The target, a DUF3846 domain-containing protein from Erysipelotrichaceae: MKEEKIKVLVVEPQKKPRVEVIENTLDAKREIVQGEIELVELSDTADLICNEEGKYIGLEANRRFGNDVLVGTFLIVGSDGSEDFCSLSEEDIALYMERFGQIEDLKQEDIPEICYKIYGFE

The starting binder, a nanobody: EVQLVESGGGLVQPGGSLRLSCAASGGKRRILAMGWFRQAPGKEREFVAAIDLISGRTAYADSVKGRFTISADNSKNTAYLQMNSLKPEDTAVYYCAKIRGLGGVDWGQGTLVTVSS

The predicted pose of the binder on its target:
């Protein structure tokens, strides 16, 4: 059964991560990331959601992610193998609070040029 | 822990066709994207094709556009690569990939494709 509201982590540029309860709808997620969403797998239990066109529209650099840089506000949601997103566990909240807790001093020049998520590691 | 099993490789004449399959199993979450890479002897592994299992959007390397088609069956967590008009330069070990996004990939063991007379 789909949760109507889910506990997520929201990470804005220049701010520490925060826990929020949001509507479990595509529109709520689009509103947070300010555009169409891109999905990135974090673990067996969590996904990251960011703006699909964030680099192309010039959103502010936020956090390093591997050899890439996340731009704009992103959120972390639970994923349990179903088609729907779910609340993060307390374990995942603690993990990702730690992982994204450091506010990074990133500039636009630090952002790699990546066209599409499928094609982005060529 | 996901396991990727490729199949469908083999020896084929130039101009021929092959269909590769990659079945993903053992994972506890839905798969967001799958793709194929290849590595010829002495060369670096290169991108061939990918499919976003959520949107159905596809991407191809320029060298295979118009000849290769990637597709998927989400109910089976399986991706397929239809390879037509094969050339000797397509000879390589083809690796299935589960694409996690932003450079994260889980690799299969590979299946050899040889295009030769």
């Amino acid at each position: 059964m789909k949760e109507e509201k889910i506990k997520v982590l929201v990470v804005e540029p220049q701010k520490k991560p925060r826990v929020e309860v949001i509507e479990n709808t595509l529109d709520a997620k689009r509103e947070i990331v300010q555009g169409e969403i891109e999905l990135v797998e974090l673990s067996d239990t969590a996904d990251l959601i960011c703006n699909e066109e964030g680099k192309y529209i010039g959103l502010e650099a936020n956090r390093r992610f591997g050899n890439d840089v996340l731009v704009g506000t992103f959120l972390i949601v639970g994923s349990d193998g179903s088609e729907d997103f779910c609340s993060l566990s307390e374990e995942d909240i603690a993990l990702y609070m730690e992982r994204f807790g450091q506010i990074e001093d990133l500039k636009q020049e630090d952002i790699p040029e990546i066209c599409y998520k499928i094609y982005g590691f060529e | 822990e996901v396991q990727l099993v490729e199949s469908g490789g083999g020896l084929v004449q130039p101009g021929g066709s092959l269909r590769l399959s990659c079945a993903a199993s053992g994972g506890k979450r839905r798969i967001l994207a799958m793709g194929w890479f290849r590595q010829a002897p002495g060369k670096e592994r290169e991108f061939v094709a990918a499919i976003d299992l959520i949107s159905g959007r596809t991407a191809y390397a320029d060298s295979v556009k118009g000849r290769f088609t990637i597709s998927a069956d989400n109910s089976k967590n399986t991706a397929y690569l239809q390879m037509n008009s094969l050339k000797p330069e397509d000879t390589a070990v083809y690796y299935c990939a589960k694409i996690r996004g932003l450079g994260g990939v889980d690799w299969g063991q590979g299946t050899l494709v040889t295009v030769s007379s």

The site centered on a target strand carrying L39, V40 and E41, with acidic D44 and D47 nearby. In the binder, numbered sequentially along the chain, R29 and K98 formed salt bridges with the target's E41, while L32 in CDR1 and L102 in CDR3 covered hydrophobic surface. Other binder residues met the target's C-terminal tail. All structures and outcomes here came from computation, not laboratory measurement.

Round 1 tried R30F, D52N and G103R, which were predicted to impair binding. The swaps removed the side chain that hydrogen-bonded to the target's E83 backbone and the charge that paired with its K117. The variant could not be placed reliably, so its new contacts were unknown.

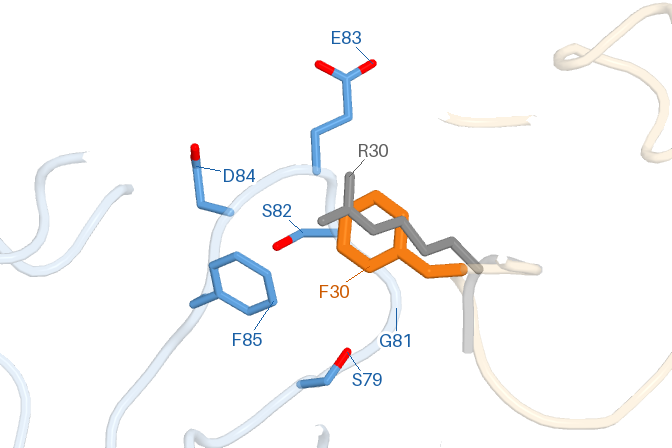
R30F near target S82 and E83, overlaid on the earlier pose, with the old side chain gray, the new one orange and target residues blue. Here and below, any dashes link polar atoms that lie close in one sampled model; only those that persist from model to model count as bonds in the text.

Round 2 paired R100K with G103R and left predicted binding about the same, so the starting design stayed. K100 still lay against the target's E41 but lacked the old backbone hydrogen bond, and R103 only grazed that glutamate. The added charge found no salt bridge.

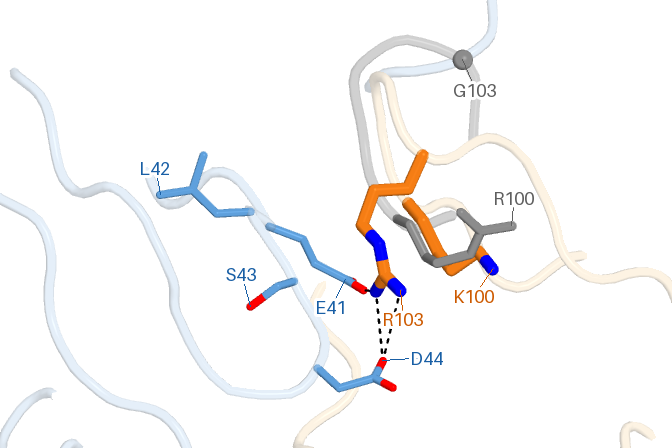
G103R and R100K near target E41 to D44, with the old binder laid onto the new pose.

In round 3, L32W and R100S impaired predicted binding. The binder's L32 had covered the target's L39, V40 and E41, and R100 had lain along E41. No dependable pose emerged, but a bulky ring and a much shorter side chain may together have spoiled that fit.

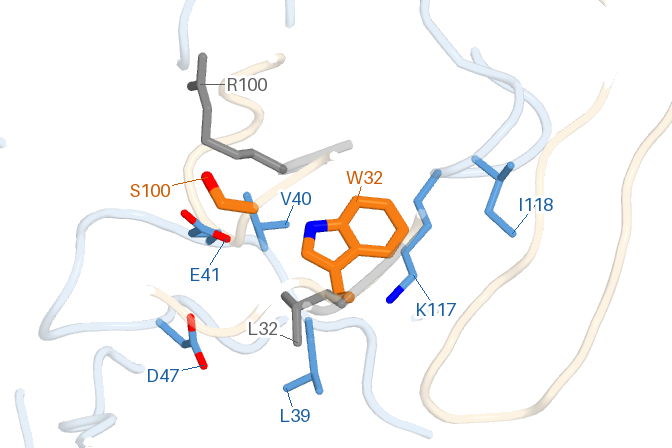
L32W and R100S beside target L39 to E41, overlaid on the earlier pose.

Round 4 combined L32Y, R100K and V105T, and was also predicted to impair binding. It altered the same strand-facing positions and put a hydroxyl where valine had met the target's F121. With the pose uncertain, no one swap could be blamed.

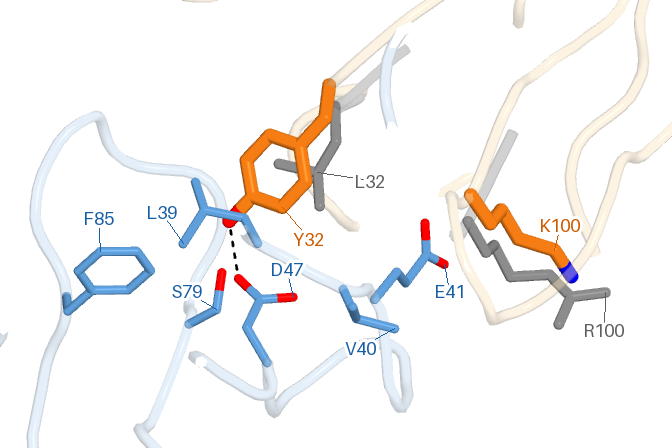
L32Y and R100K with target L39, E41, D47 and F85.

L32K, A50D and D52E, in round 5, impaired modelled binding and gave no trustworthy pose. The binder's L32 and A50 had made nonpolar contacts with the target's strand and I118, respectively. Burying charges there was plausibly costly, since they must shed water to fit.

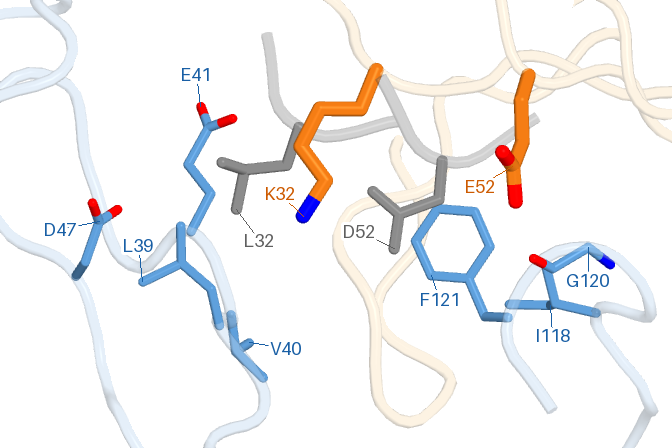
L32K and D52E with target L39, E41, I118 and F121.

Round 6 brought R29L, I54L and G103L, a set predicted to impair binding. The binder's R29 had formed salt bridges with the target's E41 and D47 and hydrogen bonds to nearby backbone, while the other two positions hardly reached the target. Leucine can do neither job, a likely cost, though the new pose was unresolved.

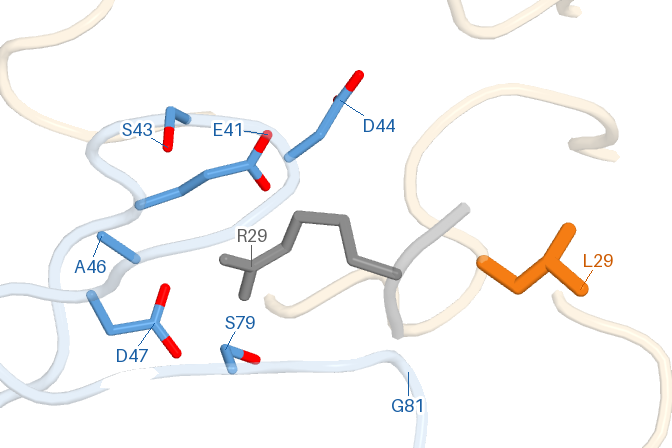
R29L among target E41, S43, D44 and D47, overlaid on the earlier pose.

With R30V, R57H and I99Q, round 7 impaired predicted binding and left the placement unclear. Histidine, shorter and mostly neutral, was probably a poor substitute in the salt bridge to the target's E52. Glutamine brought a polar group where isoleucine had rested against the target's F121.

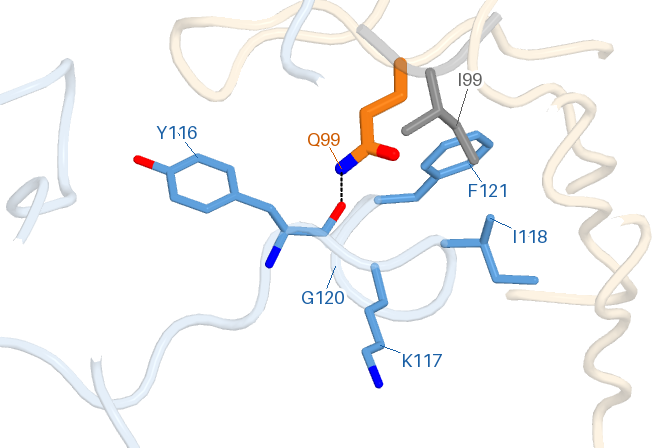
I99Q near target I118, G120 and F121.

Round 8 tested R29H, R57H and L102Y, which were expected to impair binding. Two salt-bridging arginines went, and a larger ring replaced the leucine nestled among the target's V40, F65, D68 and L70. Lost charge or crowding could have been responsible, but there was no firm pose to check.

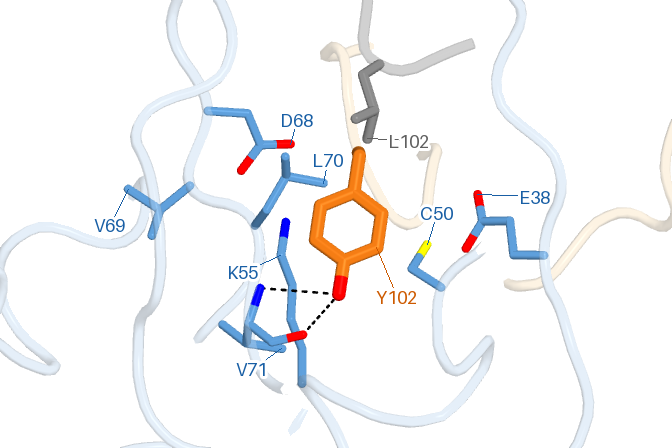
L102Y near target E38, D68 and L70.

In round 9, K98Y, R100H and G101Y impaired computed binding, again without a settled pose. The binder's K98 and R100 had both engaged the target's E41, so losing their charges may have hurt. Replacing glycine could also have restricted the shape of CDR3.

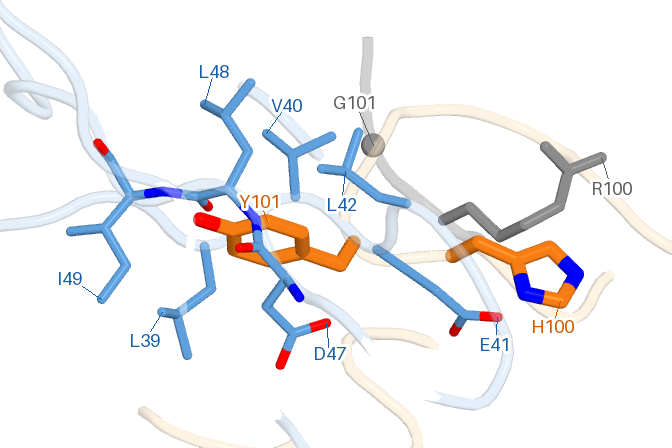
G101Y and R100H beside target L39 to L42, overlaid on the earlier pose.

Round 10 tried R30F with G103R, and the pair was predicted to impair binding. As in round 1, the arginine bonded to the target's E83 backbone was gone and the pose was doubtful. D52N was therefore not needed for a setback, though these two swaps remained entangled.

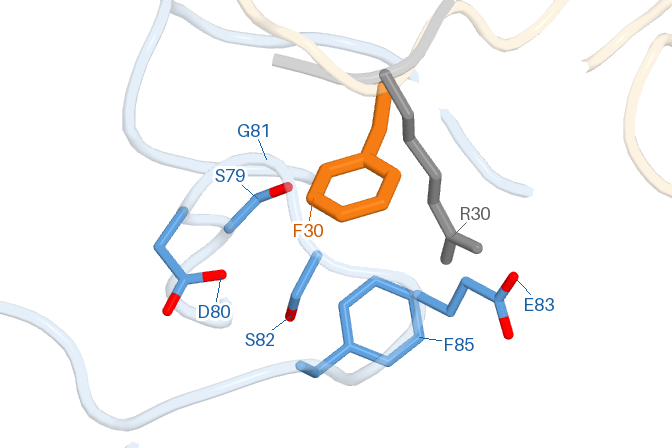
R30F near target G81, S82 and E83, overlaid on the earlier pose.

R30E and A50M, in round 11, impaired predicted binding. Glutamate may have been repelled by the target's E83, and methionine needed more room than alanine had beside its I118. No reliable structure was available to support either idea.

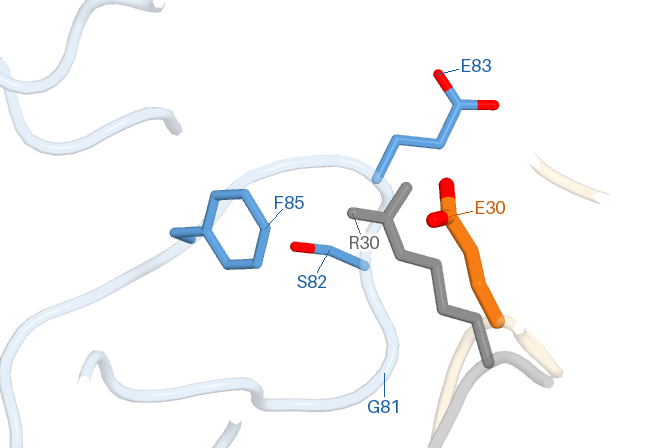
R30E near target E83 and F85, overlaid on the earlier pose.

Round 12 combined L32Y and I99L, which were predicted to improve binding and gave the best design so far. Y32 kept leucine's contact with the target's L39 and added a hydrogen bond to its D47. Tyrosine seemed suited to this border between oily and acidic surface, although it had not been enough in round 4. L99 had no steady partner, and the binder lost its I99 and V105 contacts with the target's F121, along with R57's salt bridge.

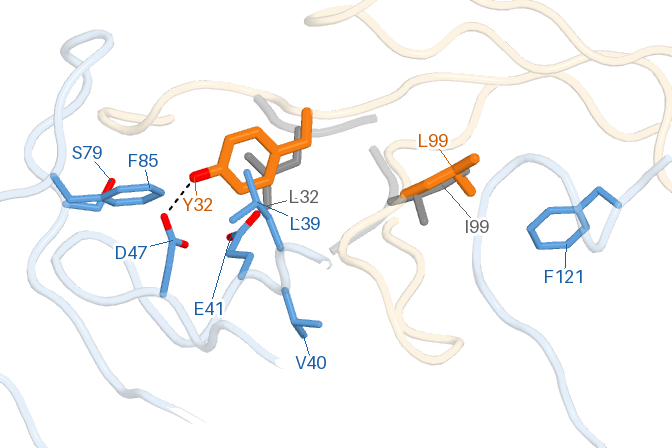
L32Y and I99L with target L39, D47, F85 and F121.

Round 13 added R30F, R100K and G104R to that design and was predicted to improve binding greatly, making it the best design so far. Where glycine had made no lasting contact, R104 hydrogen-bonded to the target's E41 backbone and leaned on its F65. F30 lay against the target's S82 and E83, whereas arginine had met G81 and E83, and K100 preserved the backbone bond to E41.

The binder's Y32 also reached the target's F85, and its I54 met the target's L39. R30F and R100K had brought no gain in earlier combinations, so R104 or the new background may have made the difference, but neither was isolated.

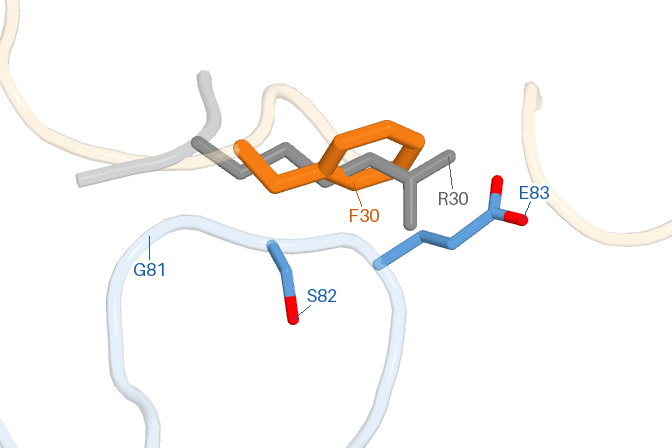
R30F beside target G81, S82 and E83.

In round 14, K28T, F30R and R104Q impaired predicted binding. T28 only brushed the target, as lysine had, and Q104 retained arginine's contacts. The restored R30 met the target's E83 but not S82, and as the pose moved, the binder's Y32 lost the target's F85. Either the ring at 30 or the charge at 104 may have been steadying the arrangement.

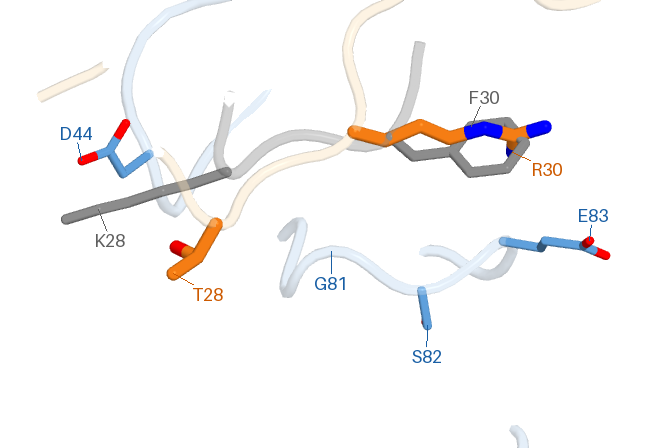
F30R and K28T with target D44, G81, S82 and E83.

Round 15, with G103R and V105A, was predicted to impair binding severely. Neither position had held a steady contact. R103 now reached the target's Y116, but the binder shifted, parting I54 from the target's L39 and R104 from its F65. The new tail contact seemed a poor trade.

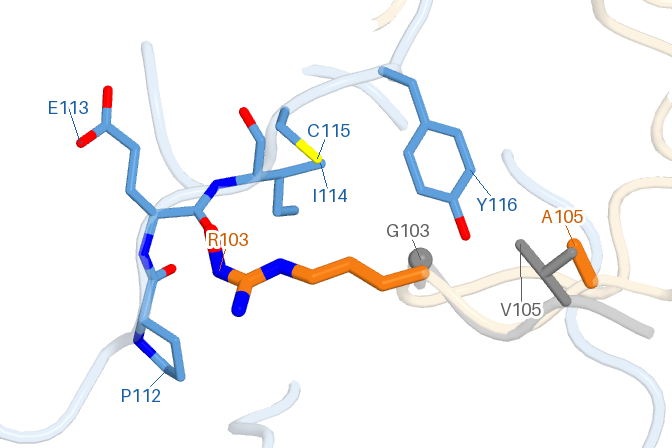
G103R and V105A with target P112 to Y116.

R29F, F30I and A50K, in round 16, sharply impaired modelled binding and moved the pose. F29 lost arginine's salt bridges to the target's E41 and D47 and its bond to the S43 backbone, gaining nothing stable. I30 and K50 kept their predecessors' partners, which made position 29 the likeliest cause.

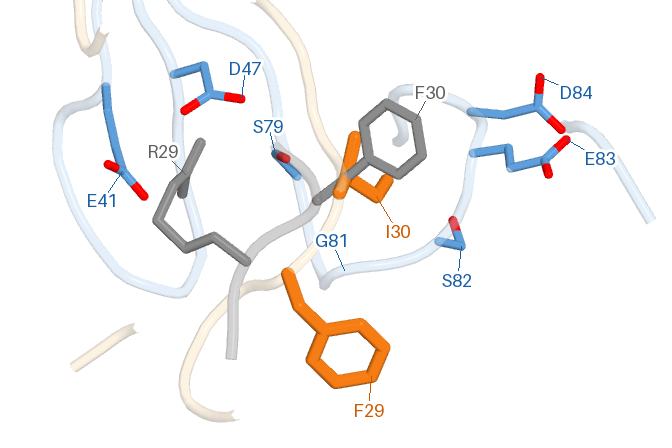
R29F and F30I with target E41, D47, S82 and E83.

Round 17 introduced D52N, T58I and V105A, which were predicted to improve binding and were kept. Binder position 52 traded contact with the target's F121 for a hydrogen bond to its I37 backbone, perhaps because a neutral amide can donate such bonds and avoids repulsion from an acidic surface. I58 lost threonine's backbone bond to the target's E122, and position 105 still had no steady contact. In the shifted pose, the binder's R57 left the tail for the target's E36 and E52.

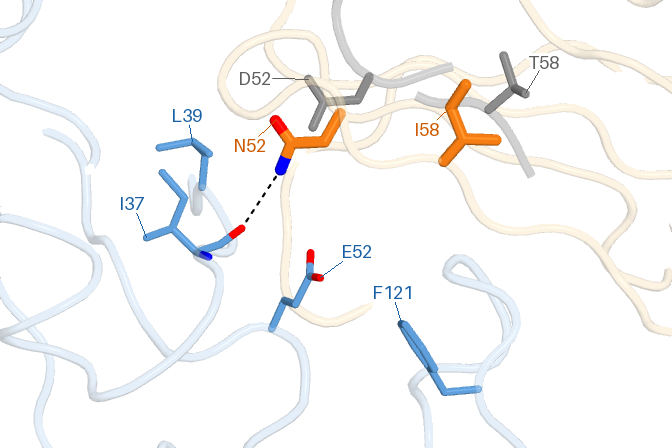
D52N and T58I with target I37, L39, E52 and F121.

That design was the best overall, with a confidently modelled interface and predicted binding greatly improved over the start. It carried R30F, L32Y, D52N, T58I, I99L, R100K, G104R and V105A.

The final sequence: EVQLVESGGGLVQPGGSLRLSCAASGGKRFIYAMGWFRQAPGKEREFVAAINLISGRIAYADSVKGRFTISADNSKNTAYLQMNSLKPEDTAVYYCAKLKGLGRADWGQGTLVTVSS

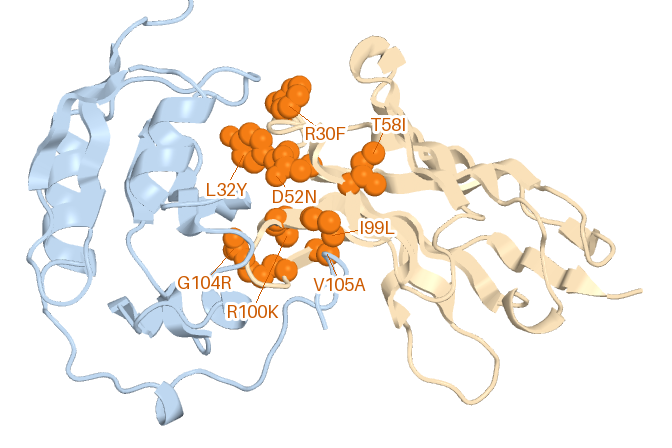
The final complex, with the target pale blue, the binder pale orange and side chains changed from the start as orange spheres.

The predictions favored a binder that met the target's acidic E41 and D47 with positive charge and hydrogen bonds. Binder R29 and K98 supplied salt bridges, K100 and R104 bonded to the backbone of E41, and Y32 offered a hydroxyl to D47 and a ring to the target's L39 and F85. Around that core, the best design placed hydrophobic side chains at 30, 54 and 102, a neutral amide at 52 and arginine at 57.

The predictions went against combinations that removed the binder's R29, R57 or K98, put lysine or tryptophan at 32, or placed tyrosine at 101 or 102. Replacing A50 or G103 never accompanied a gain, while several contacts with the target's tail were given up in improved designs. Because swaps always came in groups, these preferences depended on context: the same swap could appear in both a setback and an advance.